# Mutating a nanobody against an Exiguobacterium NAD(P)-binding domain-containing protein

Target sequence: MQIGLIGLGKMGYNLALNLSDHGHDVVGTDAGNVEATSKFEIVPTLEDVIAQLETPRVVWAMVPAGDITEAVLAELLEKLEPGDIVIDGGNSNYKLSVARAEQFSAKGIAFFDCGTSGG

Starting nanobody, numbered sequentially rather than by an antibody scheme: QVQLVESGGGLVQTGDSLRLSCAASGRTDSILIMGWFRQAPGKERELVAAILWENGSTYYADFAKGRFTISRDNAKNMLYLRMSSLKPEDTAVYYCAAFSLEGGSSGRKLFDYWGQGTQVTVSS

Backbone model:
């Protein structure tokens, strides 16, 4: 299955490797310097990730909580379409997650708060 | 591999309730998301509801909101869909599906594993 991954810090990069090793097609992006690999594709921007995905899209955000997460989720809400799925792996606030799920659901987009645990 | 087996379908009347069950077996330790899809004759499969396995966060399609409830029992590896206020337009084959982190799927499908489906028929 094809998966977009936003945020390739230590945890996001390892998630991308694990998904790739298990037969998923991963397209990832990060604002910083990221080590190149043959296991999955890395593209310059979130818009580039979305452009490569076929609908219905699955996008997993693995960025630091706070303003960075808010900016990423706002861009996803703007650019994704009904039937798409967003997984937020960096969420730290339950009330914000409920509000975000309502915003995405109003546009027909599934939103899941999946805090990375022990990984 | 993960194996999914649905049960609980059948013929019911408009307004009735029905609970579907899905038993997951095999390498279930890396399931991330499970969901229910349905397919009416001549239509594409559509997402009904989905649940994040770890923490129980849910999603419902508009037609399911207020009528359907997805739930899970992690200890038994069971997924449920309680359907109430059933209508003839809910008539479909209902499929259980799983997205697994260890799922080596070769397709472009959203979910890696699918059950064989259970028929729900709602008569007027």
């Amino acid at each position: 299955m094809q998966i977009g991954l936003i945020g390739l810090g230590k945890m996001g990069y390892n998630l991308a490797l694990n998904l790739s090793d298990h037969g998923h097609d991963v397209v990832g992006t990060d604002a910083g310097n990221v080590e190149a690999t043959s296991k999955f594709e890395i593209v310059p921007t979130l818009e580039d990730v979305i452009a490569q995905l076929e609908t219905p899209r699955v996008v997993w955000a693995m960025v630091p909580a706070g303003d960075i997460t808010e900016a990423v989720l706002a861009e996803l809400l703007e650019k994704l379409e009904p039937g798409d799925i967003v997984i937020d792996g960096g969420n730290s606030n339950y009330k914000l997650s409920v509000a975000r799920a309502e915003q995405f659901s109003a546009k027909g987009i599934a939103f899941f708060d999946c805090g990375t645990s022990g990984g | 591999q993960v194996q999914l087996v649905e049960s609980g379908g059948g013929l019911v009347q408009t307004g009735d309730s029905l609970r579907l069950s899905c038993a997951a077996s095999g390498r279930t330790d890396s399931i991330l998301i499970m969901g229910w899809f349905r397919q009416a004759p001549g239509k594409e499969r559509e997402l009904v509801a989905a649940i994040l396995w770890e923490n129980g966060s849910t999603y419902y399609a508009d037609f399911a909101k207020g009528r359907f409830t997805i739930s899970r029992d992690n200890a038994k590896n069971m997924l449920y869909l309680r359907m109430s206020s059933l209508k003839p337009e809910d008539t479909a084959v209902y499929y259980c599906a799983a997205f697994s982190l260890e799922g080596g799927s070769s397709g472009r499908k959203l979910f890696d594993y699918w059950g064989q489906g259970t028929q729900v028929t709602v008569s007027s």

All structures and binding outcomes here are computed predictions, not measurements.

## L52N

We expect the L52N mutant to bind more strongly than the starting design, our first reference. In CDR2, Leu52 rests against target Phe112. Asn keeps that contact and adds a hydrogen bond to the backbone of target Asp113, which leucine's side chain cannot make. This bond plausibly helps, as may new contacts from binder Phe99 to target Ile87 and binder Gly103 to target His22. L52N becomes the reference.

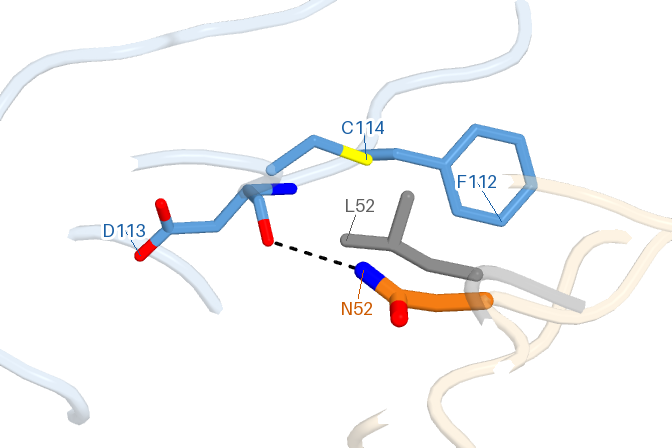
L52N, with the old side chain gray, the new one orange, and target Phe112, Asp113 and Cys114 blue. These views use one predicted model apiece and draw its polar contacts as dashes; only those that persist from model to model count as bonds in the text.

## R108Y

Predicted binding after R108Y is far worse than the reference's. Arg108 in CDR3 forms a salt bridge with target Glu54, whereas the mutant has no reliable binding pose. The lost charge or the bulky ring could be responsible.

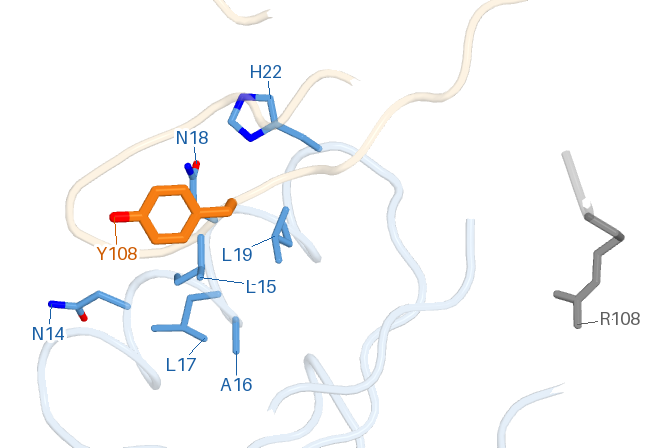
R108Y overlaid on the reference pose, with target Asn14 through Leu19 and His22.

## L101Q

With L101Q, predicted binding drops sharply. Leu101 in CDR3 only grazes target Leu15, Leu19, His22, His24 and Trp60, yet the mutant cannot be placed with confidence. This largely hydrophobic patch may suit a polar amide poorly.

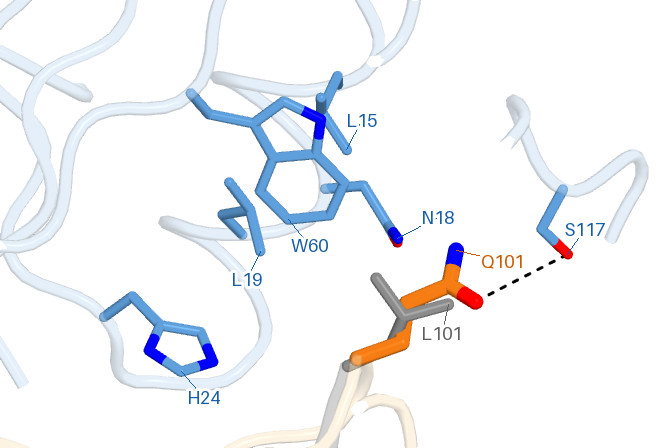
L101Q with target Leu15, Asn18, Leu19, His24, Trp60 and Ser117.

## L32F

For L32F, we expect much weaker binding than the reference's. Leu32 in CDR1 lies against target Trp60. Phenylalanine is also hydrophobic, but no dependable complex emerges, suggesting that its larger, rigid ring does not fit.

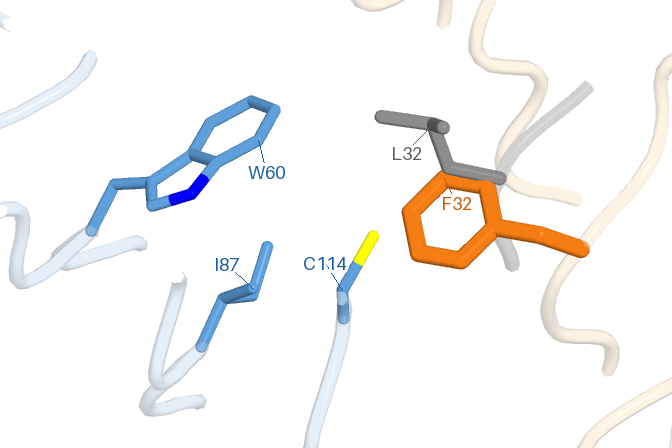
L32F with target Trp60, Ile87 and Cys114.

## Y59W

Modelled binding after Y59W is far worse than the reference's. Tyr59 in CDR2 contacts target Ser105, Gly108, Ile109 and Ala110, and hydrogen-bonds to the backbone of that glycine. Tryptophan adds bulk and lacks the hydroxyl, either of which could explain the mutant's uncertain pose.

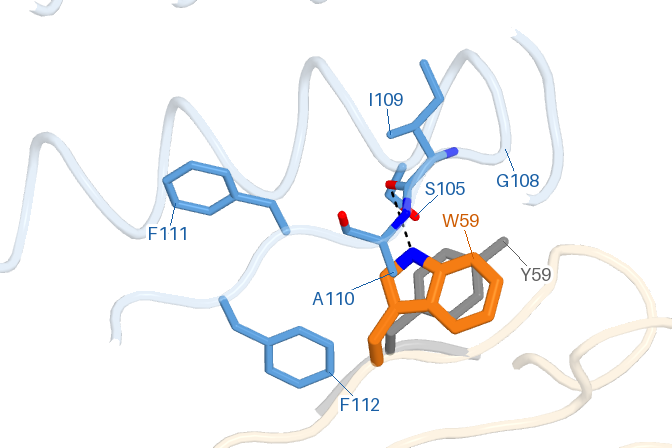
Y59W with target Ser105 and Gly108 through Phe112.

## F99I

Given F99I, computed binding falls steeply. Phe99 in CDR3 reaches target Met1, Ile3, His24, Trp60 and Ile87. The mutant has no convincing pose, perhaps because a smaller, branched side chain cannot span this patch.

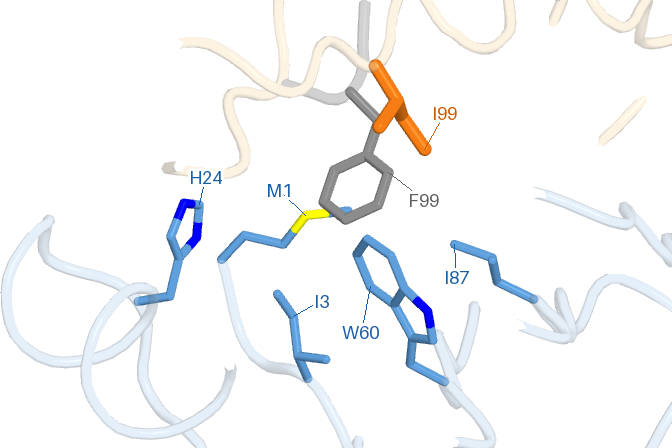
F99I with target Met1, Ile3, His24, Trp60 and Ile87.

## G103V

We expect G103V to bind far more weakly than the reference. The backbone of Gly103 in CDR3 hydrogen-bonds to target His24 and to the backbone of target His22. Valine may obstruct this close approach, and the mutant's placement is unreliable.

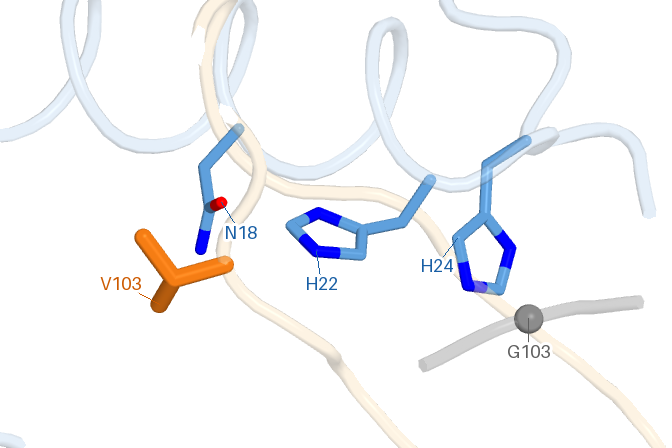
G103V overlaid on the reference pose, with target Asn18, His22 and His24.

## G103N

After G103N, predicted binding is much worse than the reference's, again without a trustworthy pose. Since both a polar and a nonpolar replacement fare badly, the hydrogen bonds to the target's histidines probably depend on glycine's small size or backbone freedom.

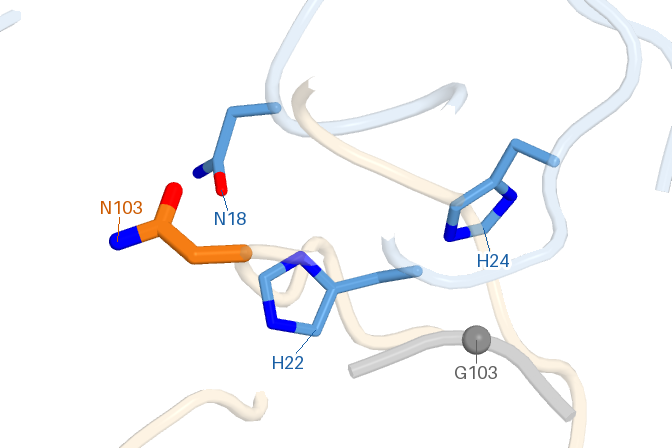
G103N overlaid on the reference pose, with target Asn18, His22 and His24.

## D112E

With D112E, modelled binding drops a long way. Asp112 in CDR3 merely brushes target Met1 and His24. Glutamate keeps the charge and adds just one methylene, yet leaves the pose uncertain. These faint contacts do not explain so large a loss.

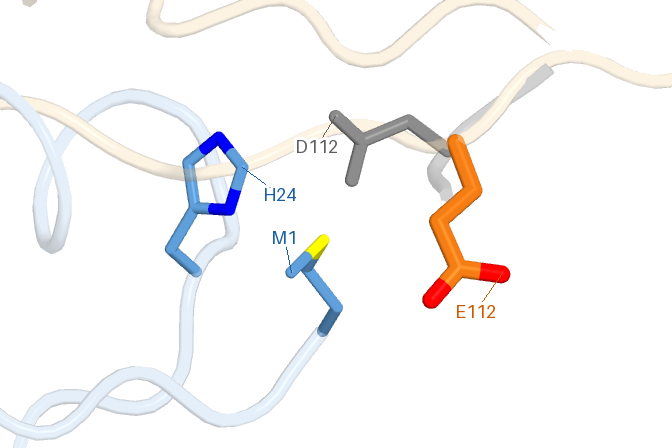
D112E overlaid on the reference pose, with target Met1 and His24.

## L110N

For L110N, we expect stronger binding than the reference's. Leu110 in CDR3 touches target Pro56, Arg57 and Ile85, while Asn retains only Pro56, so the benefit may lie elsewhere. Binder Lys109 takes over from Arg108 in the salt bridge to target Glu54, and binder Asp112 gains a hydrogen bond to target His24 as binder Gly103 loses its own. The Arg108 bridge thus appears replaceable. L52N/L110N becomes the reference.

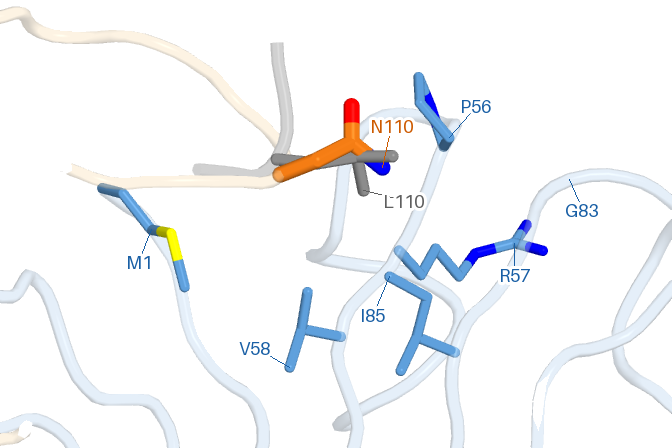
L110N with target Met1, Pro56, Arg57, Val58, Gly83 and Ile85.

## F111W

Computed binding after F111W is worse than the reference's. Both rings at this CDR3 position lean on target Ile85. The extra bulk finds no new partner, though the contacts give no clear reason for the decline.

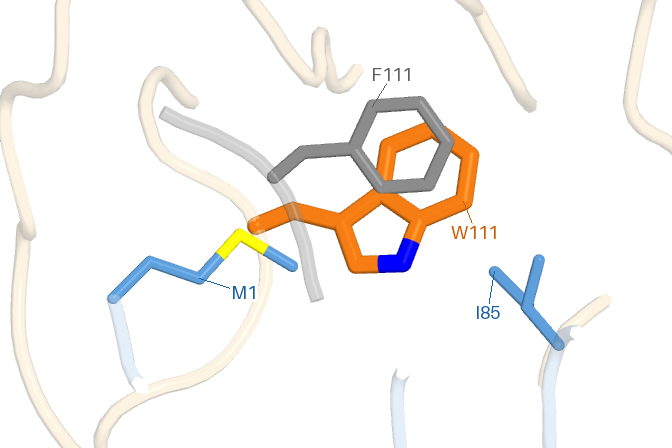
F111W with target Met1 and Ile85.

## K109G

Given K109G, predicted binding rises greatly. CDR3 gives up the salt bridge from Lys109 to target Glu54, and glycine only skims target Met1 and Pro56. However, binder Phe99 and Asn110 both gain contact with target Val58, and Asn110 hydrogen-bonds to the backbone of target Arg57. Glycine may let the loop settle against this strand, outweighing the lost charge pair. L52N/K109G/L110N becomes the reference.

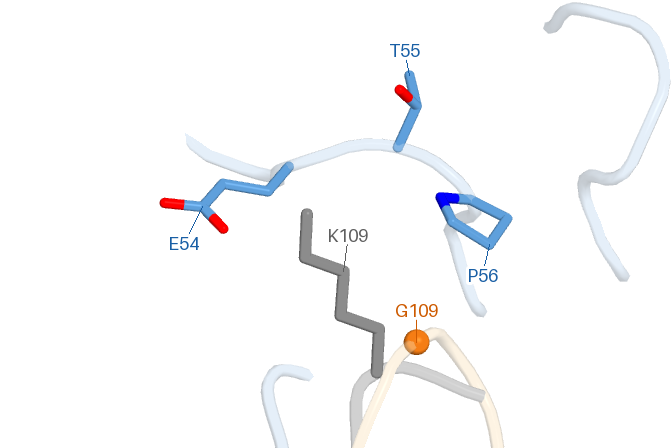
K109G with target Glu54, Thr55 and Pro56.

## S57T

We expect S57T to bind more weakly than the reference. Serine and threonine at this CDR2 position each make only marginal contact with target Phe112, so the cost of the added methyl group remains unexplained.

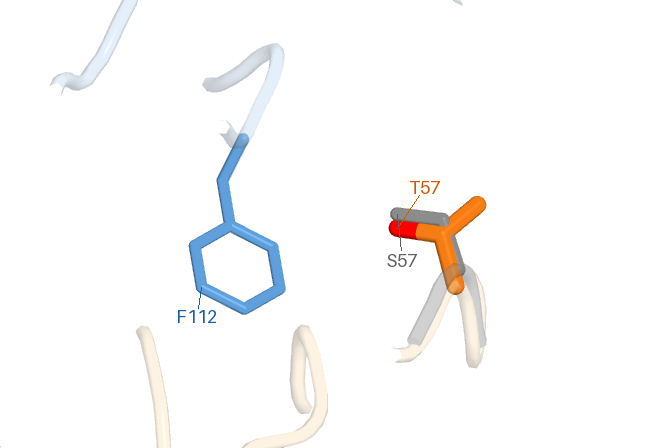
S57T with target Phe112.

## Y59N

Modelled binding after Y59N is far worse than the reference's. Asn keeps target Ala110 but trades Ser105, Gly108 and Ile109 for target Phe111 and Phe112, its hydrogen bond moving to the Phe111 backbone. Binder Leu47 and Tyr60 gain contacts, while binder Leu101 loses target Trp60 and binder Asn110 loses its bond to target Arg57. Together with Y59W, this suggests that the site suits tyrosine's particular shape and reach.

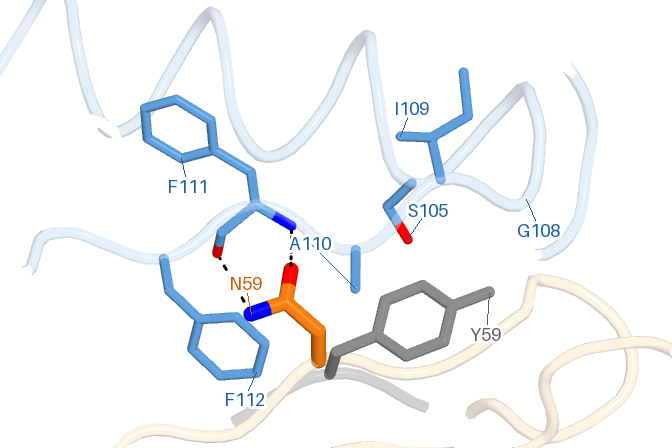
Y59N with target Ser105 and Gly108 through Phe112.

## S100G

With S100G, computed binding drops. This CDR3 position keeps its backbone hydrogen bond to target His24, but binder Leu101 loses target Trp60, and binder Asn110 loses its bonds to the backbones of target Arg57 and Gly83. Serine may help hold the loop in shape.

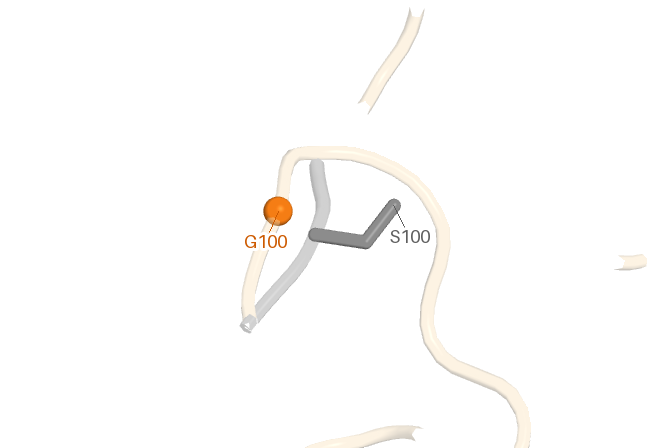
S100G, with no target residue near enough to draw.

## The resulting design

The best design overall is L52N/K109G/L110N. It has a confidently modelled interface and is predicted to bind far better than the starting nanobody.

Final sequence: QVQLVESGGGLVQTGDSLRLSCAASGRTDSILIMGWFRQAPGKERELVAAINWENGSTYYADFAKGRFTISRDNAKNMLYLRMSSLKPEDTAVYYCAAFSLEGGSSGRGNFDYWGQGTQVTVSS

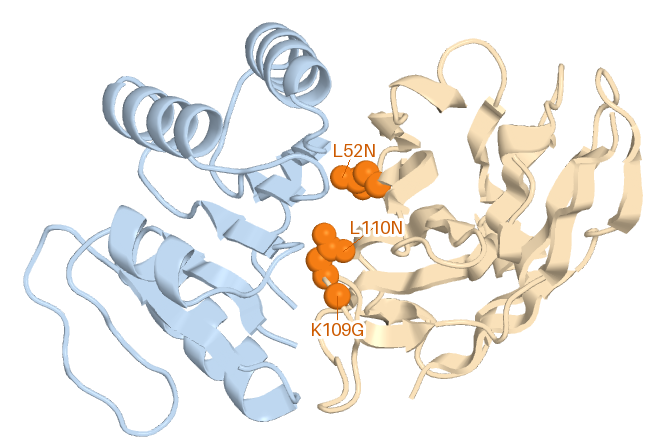
The final complex, with the target pale blue, the binder pale orange and side chains that differ from the start as orange spheres.

## What this target wants from a binder

The predictions favor closely fitted hydrophobic side chains over the target's strands. Binder Phe99 covers target Ile3, Val58, Trp60 and Ile87, with binder Leu32 and Leu101 also against that tryptophan. Binder Ile33 and Ala50 meet target Phe112, and binder Phe111 meets target Ile85.

Around this core, they favor polar groups that reach the target's backbone, supplied by binder Asn52, Tyr59 and Asn110. Binder Ser100, Gly103 and Asp112 provide hydrogen bonds to the target's His22–His24 stretch, and glycine at binder position 109 is preferred to a salt-bridging lysine.

In the binder, the predictions argue against added bulk at positions 32, 57, 103, 111 and 112, a smaller side chain at 99, an amide at 101, tyrosine at 108, and replacing Tyr59. Glycine needs judging site by site: it is favored at 103 and 109, but not at 100.